# Shaping an antibody Fv against a Streptomyces SMI1/KNR4 family protein

The target is an SMI1/KNR4 family protein from Streptomyces, or possibly one domain of it: MDALAPIQINGHLYLSHPATERWNLGRNIRSRIKSWSEVPWDDLDLDADEDPRRLFGLDELSFGTRNGLWPIASTDRGETIFLLATPGAPKLLVNYDETWAEHRMSFAEWLYRYLIGEDMSGPNSAAFYPGPVQLQRLPMSADERPEPWYGPDRGM

The starting binder is an antibody Fv: VH: QVQLVQSGAEVKKPGASVKVSCKASGYHFTYRRIHWVRQAPGQGLEWVGWIQFYFGTPFYAQKFRGRVTMTRDTSISTAYMELSRLRSDDTAVYYCARWKLSGKKKYQDYWGRGTLVTVSS VL: QAVLTQPPSVSGAPGQRVTISCTGSSSIIGDGNDVHWYQQLPGTAPKLLIYGTDKRRSGVPDRFSGSKSGTSASLAITGLQAEDEADYYCQSLDEFTAEYVFGGGTQLTVL

Predicted starting complex, target first:
């Protein structure tokens, strides 16, 4: 609720905003749901580590449904962070390239671990961002150049 | 059997553009990355970039940013690489490839046969 | 502009052992990077030979082996055969740029 604009973290993680025209969260989620729902999962020749159904024991793979995957964030490298909407404890699934990781935590906890330098968006992903956390508003027009904010030195 | 079928050889003048295609047969590209790698005559392999096929998200080597555009048409299972402002040192065979180079399971690589692009005045 | 350095050529007689080195900066060959090796026969696309630094692709003879130490990786070929005559490339992912990097290539001649 306190986020005033869409932001980029470490030049890597993009967080869209529910109320802005550019980088709009709802529009981005709907667009990604459409794209992910069009993947012909049953027709693909997937190894076990490429199939979130087998990796995580899911009966089916659905996007934007009551008990499905919600693509809530993305990265500059094409990783997608999904919230799994289940009645139980919160889970996130992260797709990176042809494989998946499960994080049994809230998005707030996932983001905290990302900020302190854990590999939350794929293997070795923290190594790309060794310095202090950089926060930067995403540009709202083509010629806007928002200034970054830097957190404390993490000793990384 | 999986095949990556590339478009035919091209001859271009400096300053022109070229668009190379890579069509999957026996295989759905969908959400996987398609890599483009080039090889100048008598030279080594050079990675150009990848495109995440179904979502259209590209990632380019720094050397080619500003001159390369990778796209795809999901309805015909085809990926494209376009290189603009061609120079003589862009003469190369351009390969498309799909590979899995990480994880603990079976590794696979599929390569197209390459497309020769010749840039000559 | 190879950021991974390989010798341009190596040679050996049938039955001998050869090694091909691949050296780079710590961001390209280090503790967190796997090194992959490709074989390219004349007029053909490359084919994966060794992945994950030291694992053979299915169907690759056990006389091919890979290793890594510090910022250098090696491909070793024992019991050299005429069919091994090819170009060999190492490859890694640069941890800072997220770019894929190939070595300059090594032409293996079987004498």
């Amino acid at each position: 609720m306190d986020a005033l604009a869409p932001i980029q973290i470490n030049g890597h993680l993009y967080l869209s905003h529910p109320a802005t025209e550019r980088w709009n969260l709802g529009r981005n989620i709907r667009s990604r749901i459409k794209s992910w729902s069009e993947v012909p999962w049953d027709d693909l020749d997937l190894d076990a580590d490429e199939d979130p159904r087998r990796l995580f024991g899911l009966d089916e793979l659905s996007f934007g449904t009551r008990n499905g995957l919600w693509p809530i964030a993305s990265t500059d490298r094409g990783e997608t962070i999904f919230l799994l909407a289940t009645p139980g404890a919160p889970k996130l699934l992260v797709n990176y390239d042809e494989t998946w990781a499960e994080h049994r935590m809230s998005f707030a906890e996932w983001l905290y671990r990302y900020l302190i330098g854990e590999d939350m968006s794929g293997p070795n992903s923290a190594a790309f961002y060794p310095g202090p956390v950089q926060l930067q508003r995403l540009p709202m027009s083509a010629d806007e150049r928002p200034e970054p904010w830097y957190g404390p030195d993490r000793g990384m | 059997q999986v095949q990556l079928v590339q478009s035919g050889a091209e001859v271009k003048k400096p300053g022109a553009s070229v668009k190379v295609s890579c069509k999957a047969s026996g295989y759905h590209f969908t959400y996987r990355r398609i890599h483009w790698v080039r090889q100048a005559p008598g030279q080594g392999l050079e990675w150009v970039g990848w495109i995440q096929f179904y979502f259209g998200t590209p990632f380019y080597a720094q050397k080619f940013r500003g001159r390369v555009t990778m796209t795809r048409d999901t309805s015909i299972s085809t990926a494209y690489m376009e290189l603009s402002r061609l120079r003589s040192d862009d003469t190369a065979v351009y390969y498309c490839a799909r590979w899995k180079l990480s994880g603990k399971k079976k590794y696979q690589d599929y390569w197209g046969r390459g497309t020769l692009v010749t840039v000559s005045s | 502009q190879a950021v991974l350095t390989q010798p341009p050529s190596v040679s050996g007689a049938p039955g001998q052992r050869v090694t091909i080195s691949c050296t780079g900066s710590s961001s390209i060959i280090g503790d967190g990077n796997d090194v992959h090796w490709y074989q390219q026969l004349p007029g053909t696309a490359p084919k994966l030979l060794i992945y994950g630094t030291d694992k053979r692709r299915s169907g690759v003879p056990d006389r091919f082996s890979g290793s890594k130490s510090g910022t250098s990786a090696s491909l070793a070929i024992t019991g050299l055969q005429a069919e091994d005559e090819a170009d060999y490339y190492c490859q890694s992912l640069d941890e800072f740029t997220a770019e894929y990097v190939f070595g300059g290539g090594t032409q293996l001649t079987v004498l």

Numbering runs sequentially along each chain. Binder residues are marked VH or VL, and unmarked residues belong to the target. All structures and binding effects here are computed, not measured.

The site combines acidic residues (D47, D49, E50, D97, E98), a hydrophobic patch (W36, V39, W41, L44), and a region including R77 and F128. Each mutant is built on, and compared with, the best design so far.

## The CDR3 loops

VH K100→Q replaces a lysine that forms salt bridges with D47 and D49. In the model, it seems to diminish affinity, and it is dropped. The glutamine cannot be placed reliably, but losing a positive charge beside these carboxylates is a plausible cause.

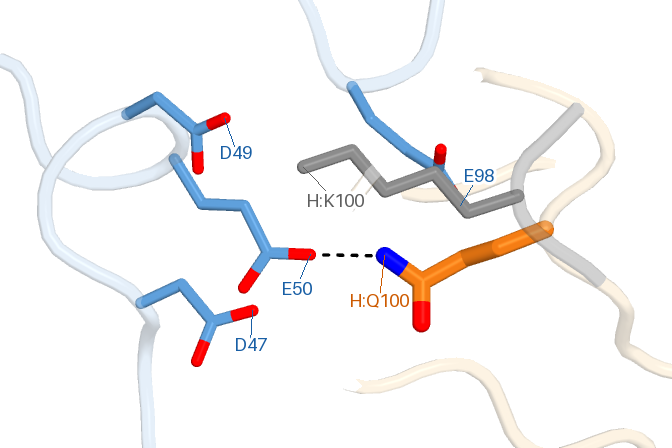
VH K100→Q near D47, D49, E50 and E98, with the old side chain gray, the new one orange and target residues blue. Here and below, any dashes link polar atoms that lie close in one sampled model; the text counts only contacts that most of the models share.

VH R98→Y + VH K106→N changes residues that only graze E98 and D47, respectively. Upon these mutations, the complex is predicted to form about as readily, and neither is kept. VH Y98 hydrogen-bonds to E98, while VH N106 still just brushes D47. VH K100 loses its bridge to D49, so gains and losses may cancel.

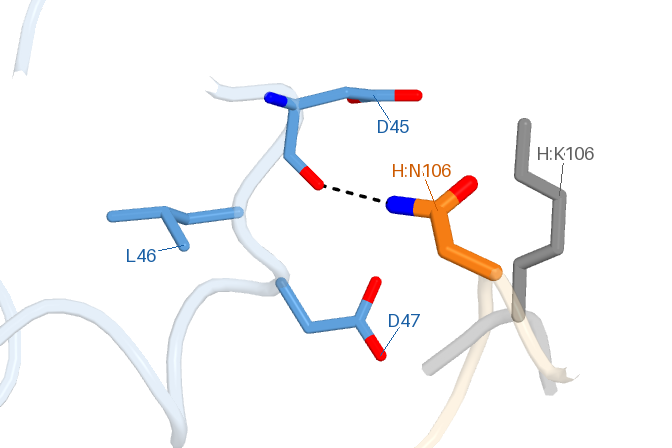
VH K106→N near D45, L46 and D47, with the old binder laid onto the new pose.

VH K100→Y puts a ring in place of the lysine bridging D47 and D49. Introduce it and what you get is a predicted decline in binding, so the lysine stays. No dependable pose emerges. Since both glutamine and tyrosine fall short, the charge probably matters.

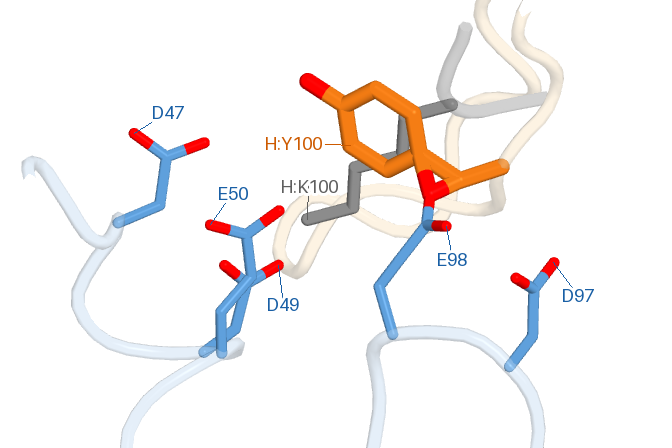
VH K100→Y near D47, D49, E50, D97 and E98.

VL F96→S removes a ring in faint contact with A127 and F128. Carrying it, the binder is essentially unchanged in predicted binding, and the starting design stands. Serine makes no lasting contact, suggesting that the ring contributes little.

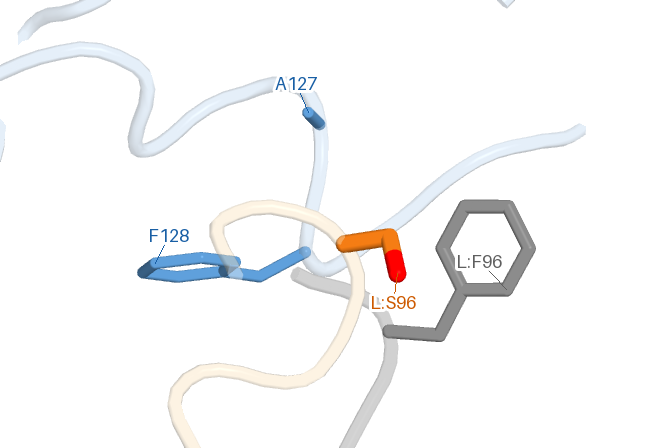
VL F96→S beside A127 and F128.

## CDR-H1

VH R33→K alters an arginine that hydrogen-bonds to the R77 backbone, rests against D97 and pairs with its charge. The mutation is computed to be roughly neutral for binding and is set aside. Lysine preserves the hydrogen bond and salt bridge, which probably explains the tolerance.

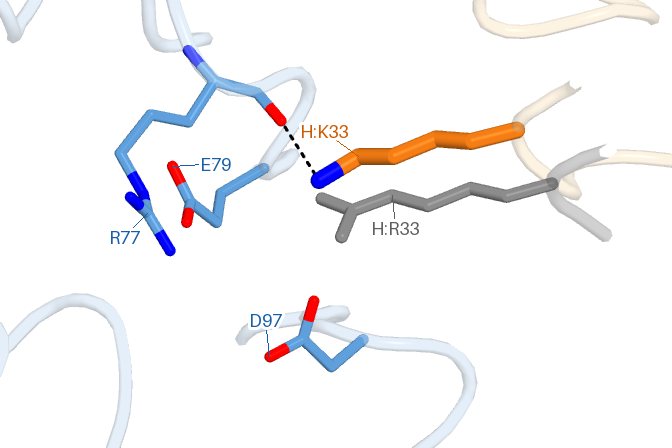
VH R33→K near R77, E79 and D97.

VH Y31→L replaces a tyrosine that lies against W41, L44 and L46 and hydrogen-bonds to the E50 backbone. It seems to leave predicted affinity intact and is not adopted. Leucine settles against W36 and W41, so a different hydrophobic contact can apparently serve.

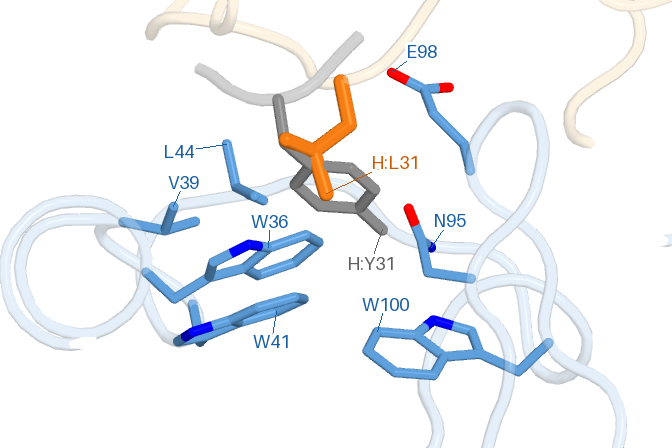
VH Y31→L among W36, V39, W41 and L44.

VH R33→F exchanges the arginine engaging R77 and D97 for an uncharged ring. Upon this mutation, the modelled complex forms more readily, making this the best design so far. VH F33 sits against Y96 and D97 and hydrogen-bonds to D97 through its own backbone, while VH W50 gains contact with G78. Aromatic packing appears to be worth more here than the salt bridge that arginine or lysine offers.

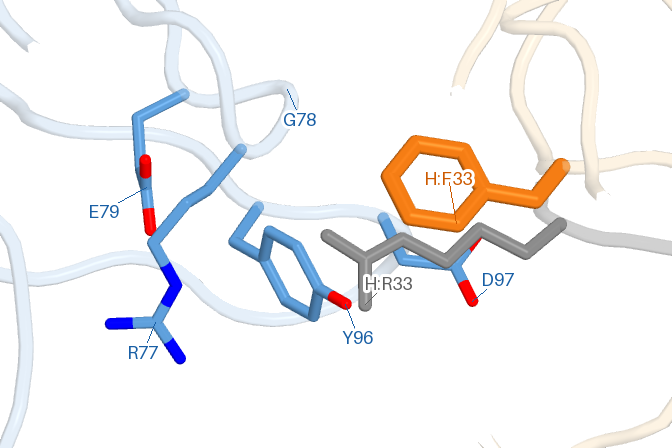
VH R33→F near R77, G78, Y96 and D97.

VH R32→Y replaces the neighbouring arginine, which bridges to E50 and leans on E98. The result is a large decline in predicted binding, and the arginine is retained. The tyrosine's placement is too uncertain to interpret. Lost charge pairing is a reasonable guess, and a reminder that adjacent positions can need different chemistry.

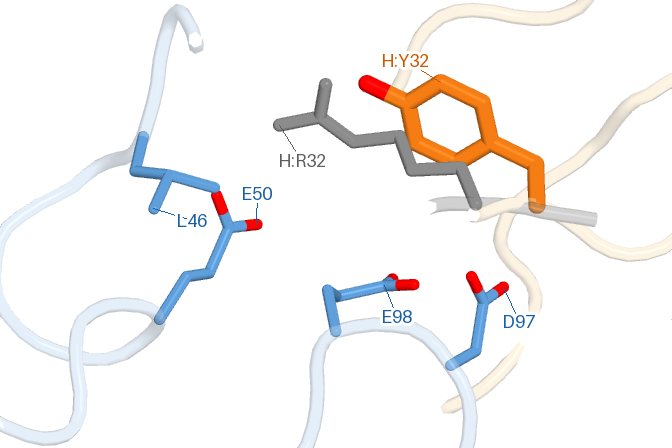
VH R32→Y near L46, E50, D97 and E98.

## CDR-L3

VL E95→L + VL A98→F changes a glutamate that skims N124 and F128 and an alanine that touches R77. Carrying both, the binder is improved in predicted binding, and the pair goes forward. VL L95 lies against N124 and hydrogen-bonds to it through the binder's backbone, while VL F98 reaches Y96 as well as R77. Filling space and removing a negative charge near an acidic target could both help, but their contributions cannot be separated.

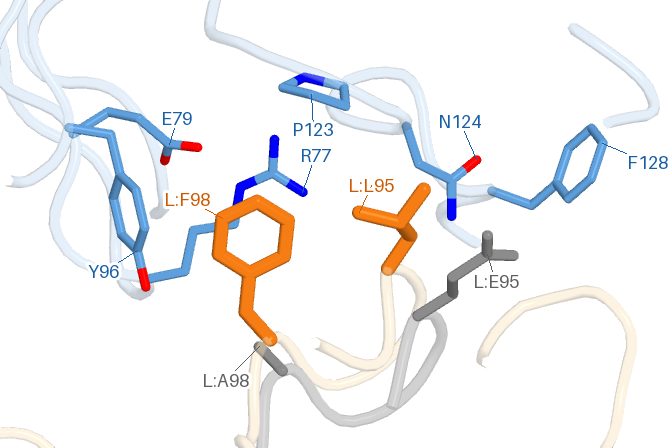
VL E95→L + VL A98→F near R77, Y96, N124 and F128.

## CDR-H2 and CDR-H3

VH Y54→L replaces a tyrosine resting on V39 and P40. The mutation is predicted to be beneficial for binding and is kept. Leucine contacts S35, W36 and V39, perhaps because a smaller, branched side chain fits closer to the helix. VH R32 also gains salt bridges with D97 and E98, so some of the benefit may be indirect.

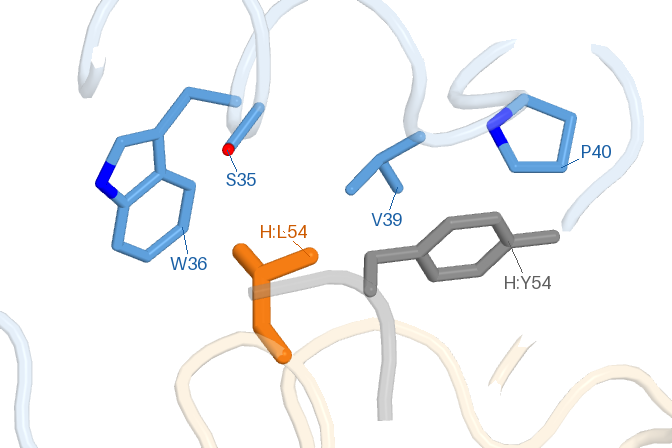
VH Y54→L beside S35, W36, V39 and P40.

VH L54→W + VH S102→D changes that leucine, on S35, W36 and V39, and a serine hydrogen-bonded to E98 and T99. The pair seems to diminish computed affinity sharply and is discarded. VH W54 merely grazes E38, VH D102 hardly reaches T99, and VH R32 loses its bridge to D97. Tryptophan may be too bulky, and aspartate may be repelled by E98. Either or both could be responsible.

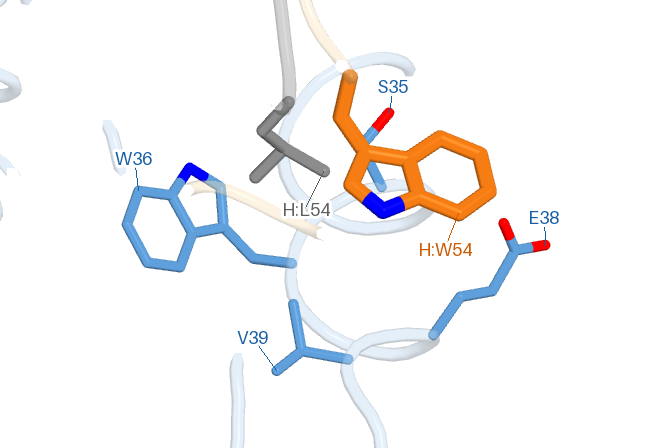
VH L54→W beside S35, W36, E38 and V39.

VH L101→H alters a residue whose backbone hydrogen-bonds to E98. Upon this mutation, the complex is expected to form more readily, and histidine joins the best design so far. The backbone bond persists, so this residue's own contacts do not explain the gain. Adjustments elsewhere might: VH K105 gains a salt bridge with D45, VH W50 hydrogen-bonds to Y96, and the VH K104 backbone switches from D49 to D47.

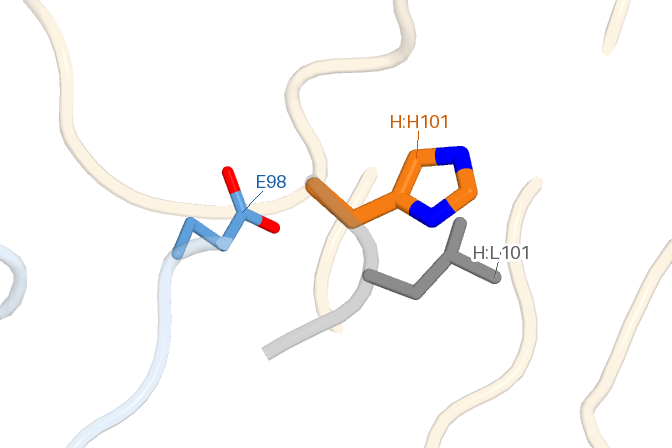
VH L101→H beside E98.

## Around the VH footprint

VH H28→Y changes a histidine that has no persistent contact with the target. Introduce it and you get no real shift in predicted binding, so it is left out. Tyrosine only brushes L44, probably too lightly to matter.

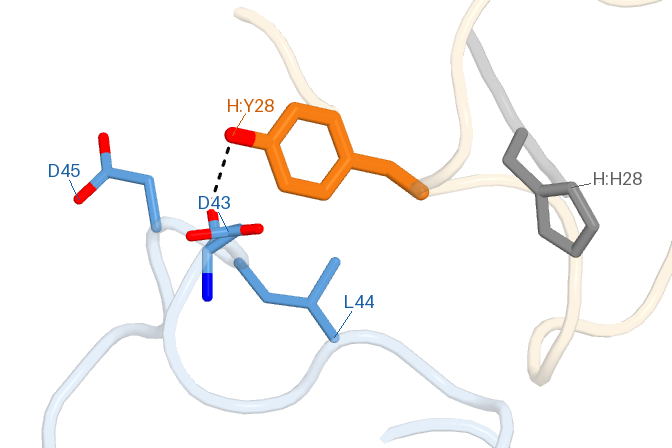
VH H28→Y near D43, L44 and D45.

VH K106→R swaps a lysine in marginal contact with D45 for another basic residue. Carrying it, the binder is about unchanged in modelled binding, and lysine remains. Arginine finds no stable partner, and VH W50 loses its bond to Y96. Position VH 106 appears peripheral.

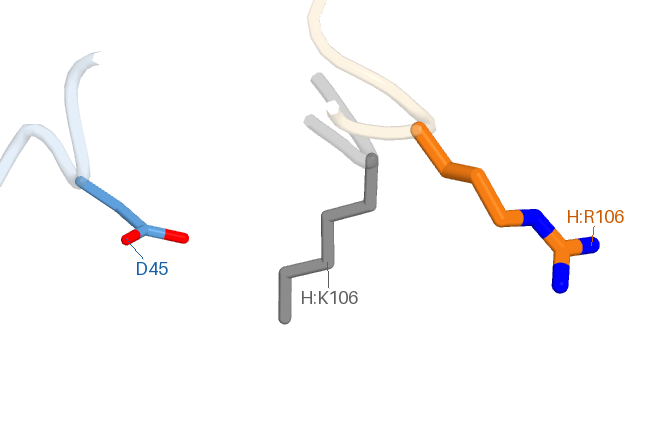
VH K106→R near D45.

VH H28→Y + VH F55→L changes the unengaged histidine and a phenylalanine lying against the target's R32, S35 and W36. The pair is predicted to be about neutral for binding and is not taken up. VH Y28 now rests on L44, while VH L55 only skims S35, W36 and T80. Packing gained at one position may offset packing lost at the other, or neither may matter much.

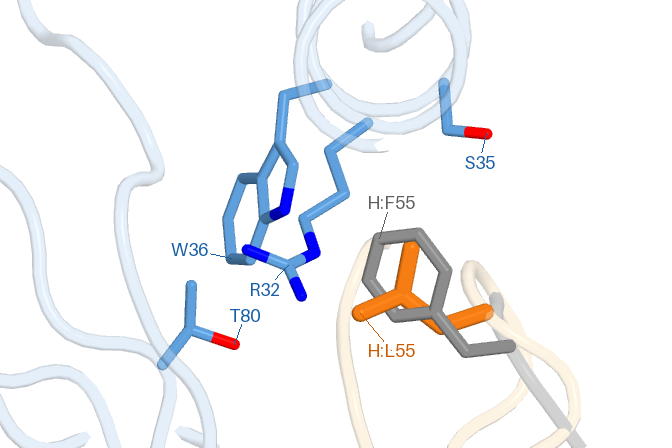
VH F55→L near the target's R32, S35, W36 and T80.

## The whole interface

The best design overall carries VH R33→F + VH Y54→L + VH L101→H + VL E95→L + VL A98→F. It is predicted to bind far better than the start, and its interface is modelled with confidence.

Its sequence is: VH: QVQLVQSGAEVKKPGASVKVSCKASGYHFTYRFIHWVRQAPGQGLEWVGWIQFLFGTPFYAQKFRGRVTMTRDTSISTAYMELSRLRSDDTAVYYCARWKHSGKKKYQDYWGRGTLVTVSS VL: QAVLTQPPSVSGAPGQRVTISCTGSSSIIGDGNDVHWYQQLPGTAPKLLIYGTDKRRSGVPDRFSGSKSGTSASLAITGLQAEDEADYYCQSLDLFTFEYVFGGGTQLTVL

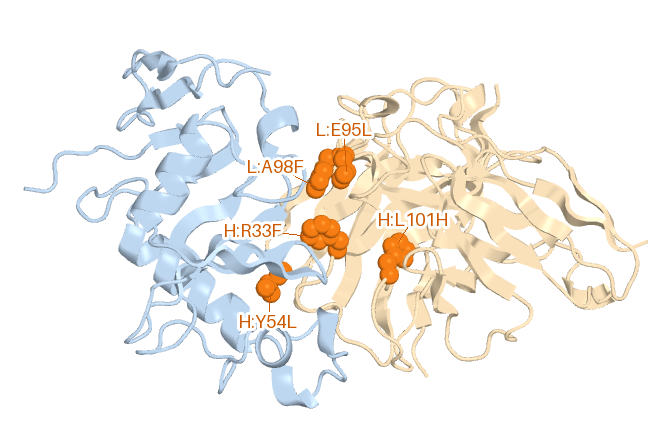
The final complex, with the target pale blue, the binder pale orange and side chains that differ from the start as orange spheres.

The predictions favor positive charge where it pairs directly with the target's acids. In the final model, VH K100 meets D47 and E50, and VH R32 meets D97 and E98. VH K105 also pairs with D45, though no mutant tests it. Histidine is preferred to leucine at VH 101, possibly for indirect reasons.

Elsewhere they favor well-fitted hydrophobic side chains: phenylalanine at VH 33 against Y96, leucine at VH 54 against W36 and V39, and tyrosine or leucine at VH 31 against W41. VL L95 and VL F98 are favored as a pair, reaching N124, R77, Y96 and F128.

They argue against uncharged replacements at VH 32 or VH 100, and against combining a bulky VH 54 with an acidic VH 102. The mutations tried at VH 28, VH 106 and VL 96 offer little.